Researcher: The target is a type II toxin-antitoxin system HicB family antitoxin from Bacillales.

Target sequence: MKKEFKQTAVFYYEHHYAKKGDYQIHVRFPDLLALGLPAFTVGNSLEDAIEAAKEILEMMVECAEEDGIVLPDPTPIEMIQIDRGFDLDAPPFRILVEHVSIYL

Starting minibinder: MSKFERKRRRHDRNLQRKLIKLVMKRRENGKRISPEDLDRIEKLFRKAMKSEDPDEAVEELVKEVKEILRSRASR

The predicted pose of the binder on its target:
């Protein structure tokens, strides 16, 4: 039986920096960021962002096993603090909080 | 999607892999990267993704991230 590894992700929809009328989705994993892991990425659609997010989780699991890091249980969606970040060029126009899973 | 857009997306993913390896290597010995330093690193990643020259952007990102991680060790 494959083991599920699940984390809570925040998807920030931001207007594209160059293509007018287009957007990008920036993804952050708060529980992993709190451990000092660089758990962020970007996609050009929700499907692309989810795929990129799964790749991040795969790399985090690999690195955690190599370094002996215990990865946390995900914070429940309803308890996630949304980081509005002062370093965004423009505020996101939509935010989605959802689980992302990979199977080991 | 055009051929140029696929090539750029591939470079962006390679950039992401390099960044993770760099940060994780420097994280060895249990040193925790502060949320503030991670925010700075994320800003640099976002800047690199906007670059017109992806190969130069990778080189600059690596240089700047190394500087952030080195200055932490001295404080």
């Amino acid at each position: 039986m494959k083991k599920e590894f699940k984390q809570t992700a925040v998807f920030y929809y931001e207007h594209h920096y160059a293509k007018k009328g287009d957007y990008q989705i920036h993804v952050r994993f708060p529980d992993l960021l709190a451990l000092g892991l660089p758990a962020f990425t970007v996609g050009n659609s929700l499907e692309d962002a989810i795929e990129a997010a799964k790749e991040i989780l795969e790399m985090m699991v690999e690195c955690a096993e190599e370094d002996g890091i215990v990865l946390p249980d995900p914070t429940p969606i309803e308890m996630i603090q949304i980081d509005r970040g002062f370093d965004l060029d423009a505020p996101p126009f939509r935010i989605l909080v959802e689980h992302v899973s990979i199977y080991l | 999607m055009s051929k140029f857009e696929r090539k750029r997306r591939r470079h962006d993913r390679n950039l992401q892999r390099k960044l993770i390896k760099l940060v994780m290597k420097r994280r060895e010995n249990g040193k925790r990267i502060s949320p503030e330093d991670l925010d700075r690193i994320e800003k640099l990643f976002r800047k690199a993704m906007k670059s017109e020259d992806p190969d130069e952007a990778v080189e600059e990102l690596v240089k700047e991230v190394k500087e952030i991680l080195r200055s932490r060790a001295s404080r």

Modeller: All the structures and binding effects here are computed, and would need experiments to confirm them.

Researcher: What does K43I do in the binder's second helix?

Modeller: It is predicted to bind more tightly, and becomes the working design. The lysine only grazes the target's F86, whereas isoleucine packs against it. A branched hydrocarbon probably suits that aromatic ring better than a flexible, charged side chain.

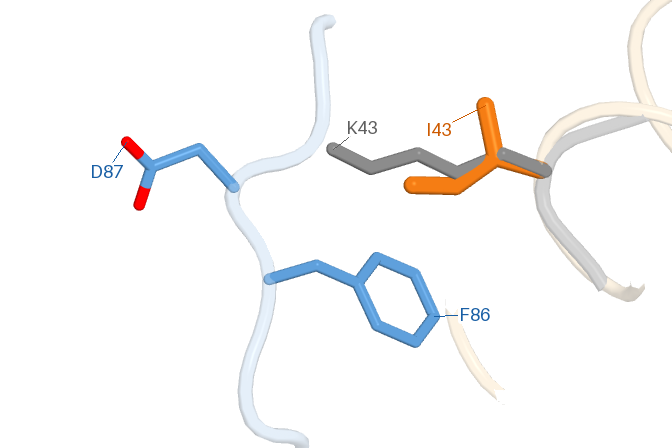
K43I near the target's F86 and D87, with the old side chain in gray, the new one in orange and target residues in blue. Each close-up shows one of several predicted models, with close polar atoms joined by dashes; only those that persist from model to model count as bonds in the text.

Researcher: And R9Y, in the first helix?

Modeller: Predicted binding is much weaker, so R9 stays. Arginine forms salt bridges with the target's D48 and E51. Tyrosine still lies against D48 and hydrogen-bonds to it, but has no charge to offer, which likely matters on this acidic patch.

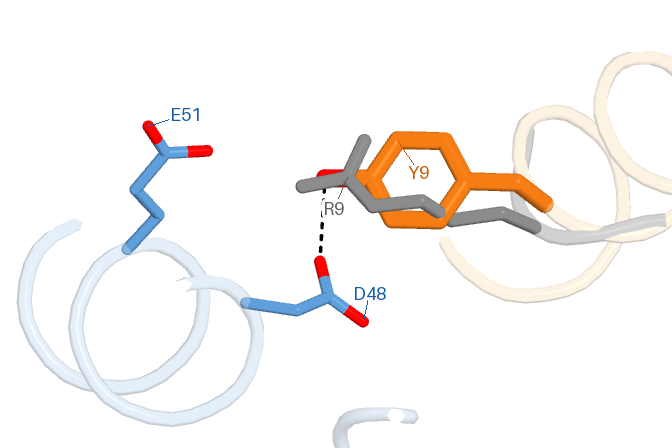
R9Y beside the target's D48 and E51.

Researcher: What about D12Q+E28R+D39R?

Modeller: Together they are predicted to bind more tightly, and all three enter the working design. Positions 12 and 28 previously had no steady contact. Now Q12 hydrogen-bonds to the target's T41 and the backbone of V42, and the binder's R28 pairs with the target's E66 and D67. Position 39 trades a salt bridge with the target's R28 for a hydrogen bond to its R84 backbone, still touching F86. Shedding acidic side chains may suit this acid-rich target, but no single swap can take the credit.

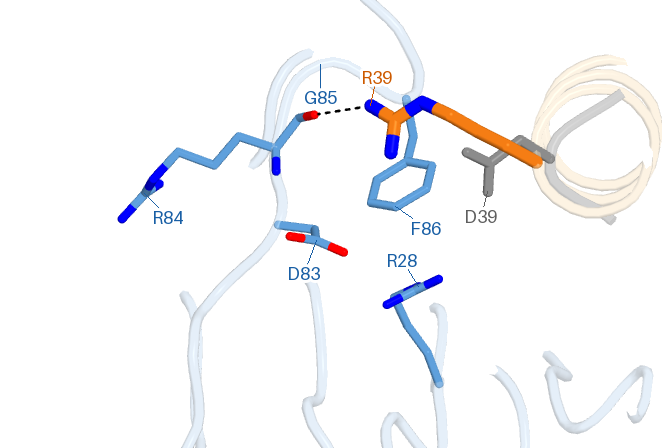
D39R among the target's R28, R84 and F86.

Researcher: How does M24L+K50E compare with that?

Modeller: Predicted binding is about the same, and neither swap is kept. In the first helix, leucine keeps methionine's contact with the target's C63 and touches D67 instead of L37. In the second, E50 gives up lysine's salt bridges with the target's E14 and D87, but stays against Y17 and hydrogen-bonds to Q24. Those bridges seem dispensable.

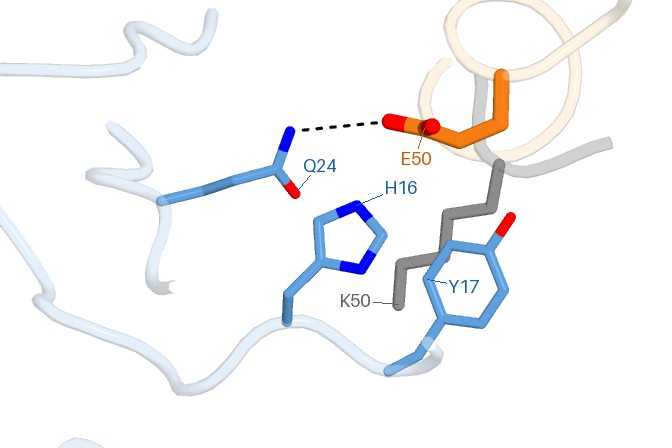
K50E near the target's H16, Y17 and Q24, with the old binder laid onto the new pose.

Researcher: What happens with R32K+L38K+I43M?

Modeller: That combination is predicted to bind more weakly and is set aside. In the binder's loop, K32 loses arginine's hydrogen bond to the target's L35 backbone. L38 rests on the target's L33, G36 and P38, while lysine reaches only G36. M43 still packs on F86. Putting a charge on a nonpolar patch is a plausible cost, though the loop swap could also contribute.

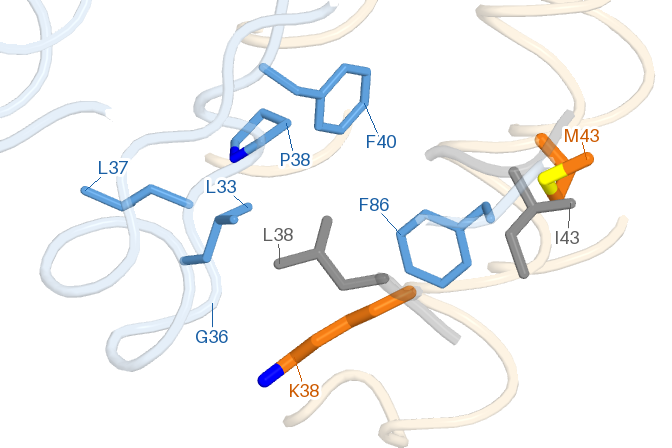
L38K and I43M, with the target's L33, G36, P38 and F86.

Researcher: And R8L alone?

Modeller: The prediction is weaker binding, so R8 remains. This first-helix arginine forms a salt bridge with the target's D48, and leucine finds no steady partner. A charged or polar side chain probably fits better beside this acidic surface.

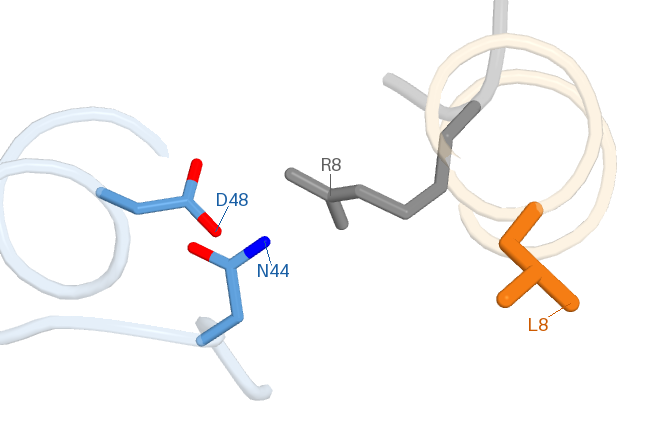
R8L near the target's N44 and D48.

Researcher: Where does R27Q+I43L+K50R land?

Modeller: Level with the working design in predicted binding, so it is not adopted. Q27 preserves arginine's hydrogen bond to the target's L35 backbone and adds one to G36. L43 leaves the target's F86 and merely brushes L88. R50 stays on Y17, pairing with the target's D89 instead of E14 and D87. Gains and losses may offset each other.

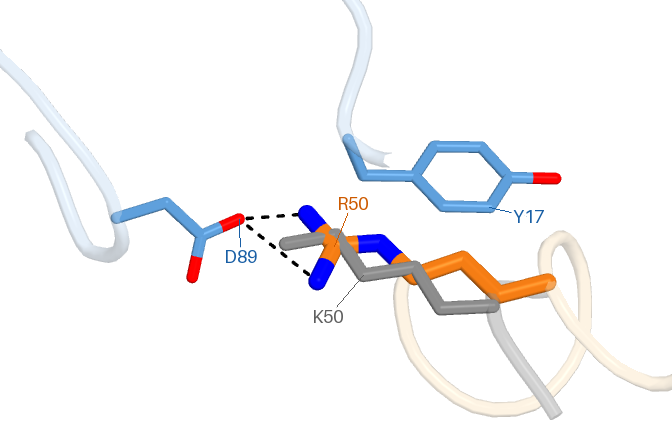
K50R with the target's Y17 and D89, the old binder laid onto the new pose.

Researcher: What comes of Q16D+R28Y+E42Q?

Modeller: The design is predicted to bind far more weakly, and the swaps are dropped. D16 loses glutamine's hydrogen bond to the target's F40 backbone and puts a charge against nonpolar I56. Y28 touches the target's D67 but cannot form arginine's salt bridges with it or E66. In the second helix, Q42 loses glutamate's salt bridge to the target's R28. Any of these could contribute.

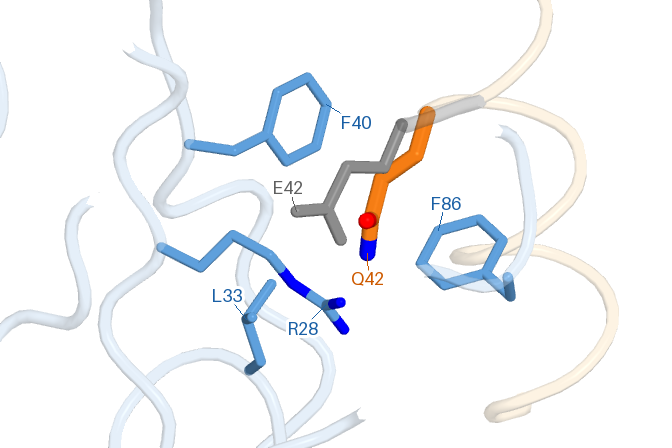
E42Q beside the target's R28, F40 and F86.

Researcher: And L15V+I33A?

Modeller: Tighter binding is predicted, and this becomes the working design. Position 15, in the first helix, has no steady target contact before or after. In the loop, A33 just grazes the target's G36, where isoleucine had no lasting contact. Elsewhere, the binder's L19 gains packing on F40, and I20 shifts from P38 to C63. The contacts don't really explain the gain.

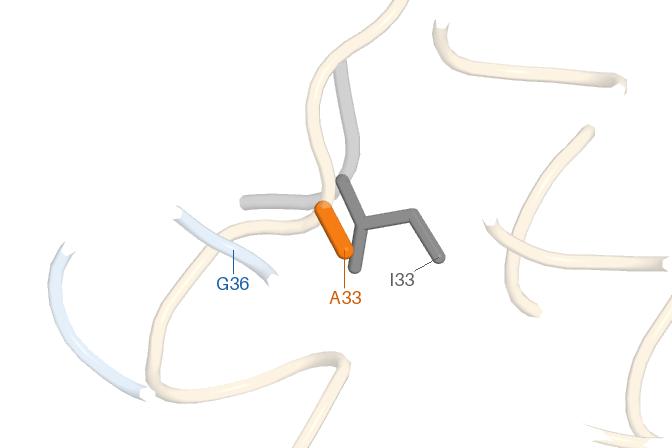
I33A near the target's G36.

Researcher: What does R27M do to that design?

Modeller: It leaves predicted binding essentially unchanged, so R27 stays. Arginine hydrogen-bonds to the target's L35 backbone and touches I69. Methionine loses the bond but lies along L35, G36, L37 and I69. Nonpolar packing seems able to stand in for the hydrogen bond.

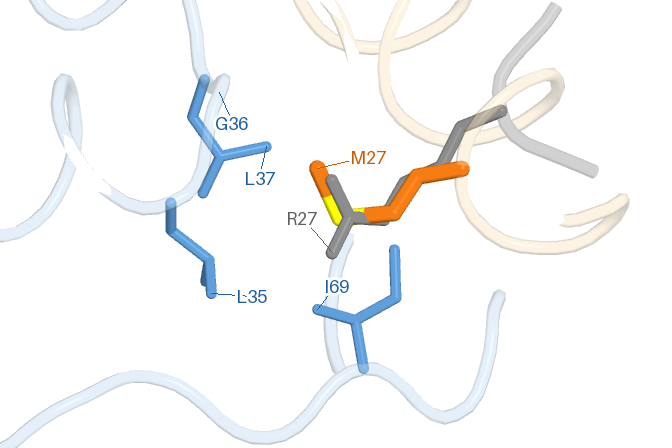
R27M against the target's L35, G36, L37 and I69.

Researcher: How about Q12E+R17S+L38G?

Modeller: This one is predicted to bind more weakly, and is not kept. The pose shifts, and E12 trades glutamine's hydrogen bonds to the target's T41 and V42 for one to N44, close to the like charge of D48. S17 loses arginine's packing on the target's M59 and its salt bridge with E62. G38 abandons leucine's patch of L33, G36, L37 and P38. Both repulsion and lost packing are plausible causes.

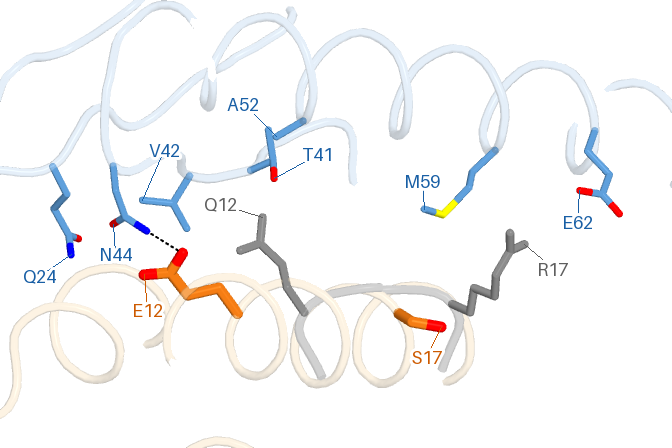
Q12E and R17S, with the target's T41, V42, N44, M59 and E62.

Researcher: And R9K+I20V+V58A?

Modeller: Predicted binding holds steady, and the working design stays. K9 keeps a salt bridge to the target's D48 and pairs with E51 instead of E55, suggesting that either positive side chain serves. In the first helix, V20 keeps isoleucine's contact with the target's M60 and exchanges M59 and C63 for P38. Position 58, in the third helix, has no steady target contact either way.

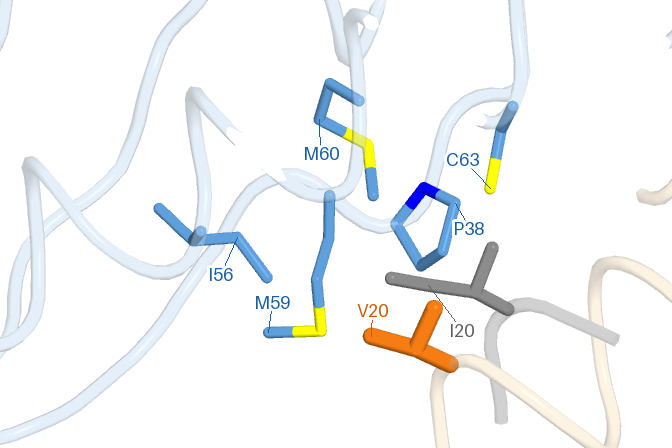
I20V among the target's P38, M59, M60 and C63.

Researcher: What is the result for L19V+L38G+E42Y?

Modeller: Binding is predicted to weaken, so these are left behind. V19 packs on the target's F40 as leucine does, but G38 again vacates the nonpolar patch. Y42 hydrogen-bonds to the target's H26 and lies against its R28, without glutamate's salt bridge. Both weakened designs containing L38G point toward that leucine, though neither isolates it.

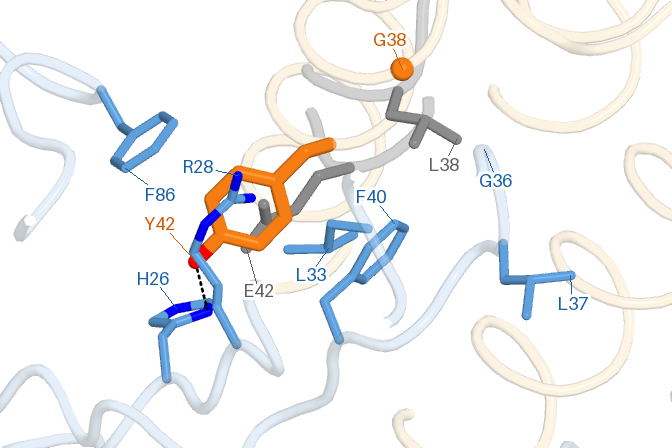
E42Y and L38G, with the target's H26, R28, L33, L37 and F40.

Researcher: What about R8K+L19I?

Modeller: There is no clear change in predicted binding, and neither is carried forward. The pose shifts, with K8 leaving the target's D48 to hydrogen-bond to H16 and touch N44. I19 only skims the target's F40, where leucine packs. Given the earlier R8L result, position 8 may need charge or polarity more than one particular salt bridge.

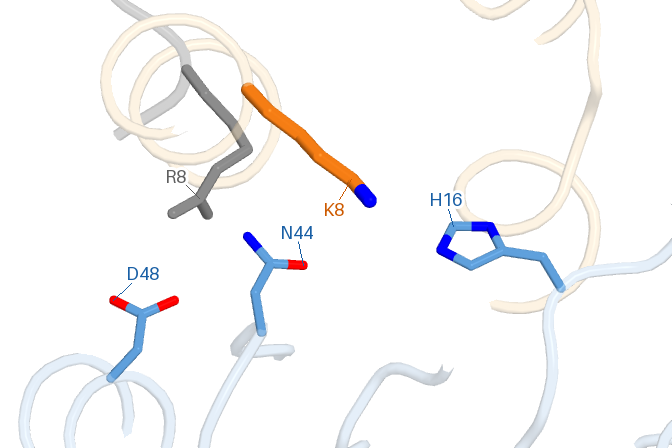
R8K near the target's H16, N44 and D48.

Researcher: And R26Q?

Modeller: It is predicted to bind about as tightly, so R26 is retained. Neither side chain makes steady contact with the target from this spot in the first helix, which fits the lack of effect.

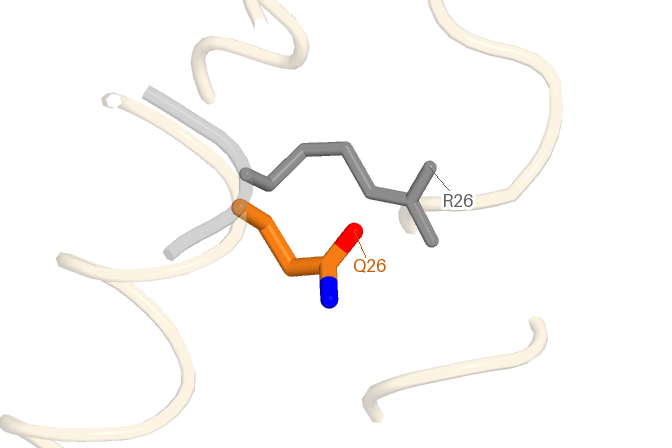
R26Q, with no target residue close enough to draw.

Researcher: How does R9F+E42T fare?

Modeller: The pair is predicted to bind more weakly and is discarded. F9 packs on the target's D48, E51 and A52 but lacks arginine's salt bridges, echoing R9Y. T42 replaces the salt bridge to the target's R28 with a hydrogen bond and loses contact with F86. Both remove a complementary charge, so they may share the cost.

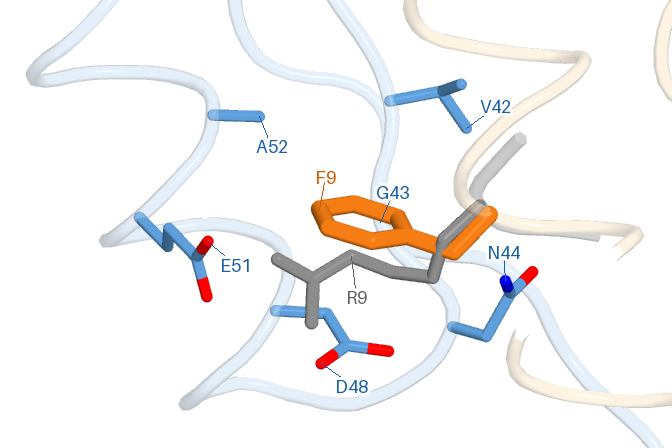
R9F by the target's D48, E51 and A52, with the old binder laid onto the new pose.

Researcher: And E42P+F45M?

Modeller: Much weaker binding is predicted, and the working design stands. P42 cannot form the salt bridge with the target's R28, and proline may also distort the second helix. F45 covers the target's F40, T41 and V42, whereas methionine touches only F40. The two effects can't be separated here.

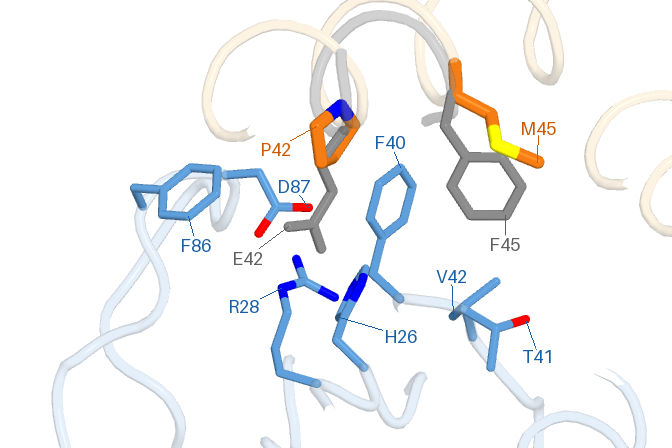
E42P and F45M, with the target's R28, F40, T41 and V42.

Researcher: What does Q16A do?

Modeller: Predicted binding barely moves, and Q16 stays. Glutamine hydrogen-bonds to the target's T41 and F40 backbone and packs on I56, while alanine only brushes F40 and T41. The pose shifts, and new contacts, such as the binder's R8 pairing with the target's D22, may compensate. So losing glutamine's bonds probably doesn't by itself explain the round with Q16D.

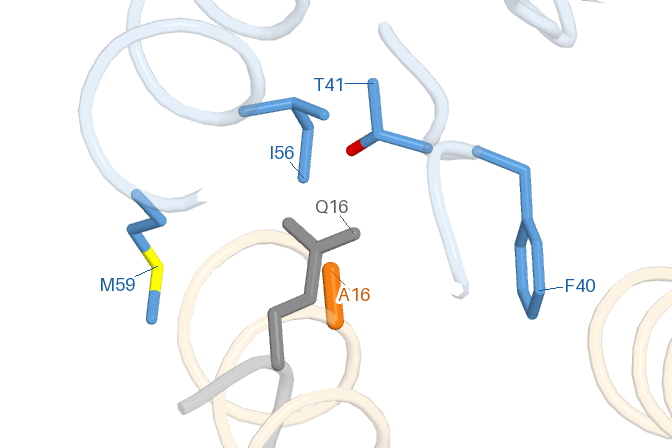
Q16A near the target's F40, T41, I56 and M59.

Researcher: Which design is best overall, then?

Modeller: The one carrying D12Q+L15V+E28R+I33A+D39R+K43I. It is predicted to bind far more tightly than the start, with a confidently modelled interface.

Final sequence: MSKFERKRRRHQRNVQRKLIKLVMKRRRNGKRASPEDLRRIEILFRKAMKSEDPDEAVEELVKEVKEILRSRASR

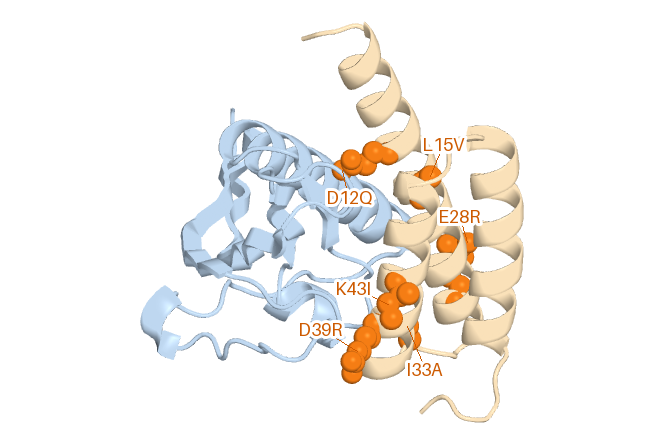
The final complex, with the target in pale blue, the binder in pale orange and side chains that differ from the start as orange spheres.

Researcher: What does this target want from a binder?

Modeller: The predictions favor a first helix that presents positive side chains at 8 and 9 to the acidic region around the target's D48, E51 and E55. The binder's R13, R17 and R28 extend that pairing to E55, E62 and D67, while its Q12 bonds to the target's strand at T41 and V42. Nonpolar side chains at 20 and 24 cover the target's M59, M60, C63 and L37.

In the second helix, they favor leucine at 38 on the target's L33 to P38 patch, glutamate at 42 facing the target's R28, and phenylalanine at 45 over F40 to V42, though these were only changed alongside other swaps. Isoleucine is preferred to lysine at 43. Positions 26, 27 and 50 look tolerant, and 16 accepts alanine.

The predictions argue against leucine at 8 and aromatics at 9. Less directly, they disfavor acidic residues at 12 or 16, lysine or glycine at 38, and losing the negative charge at 42, especially to proline.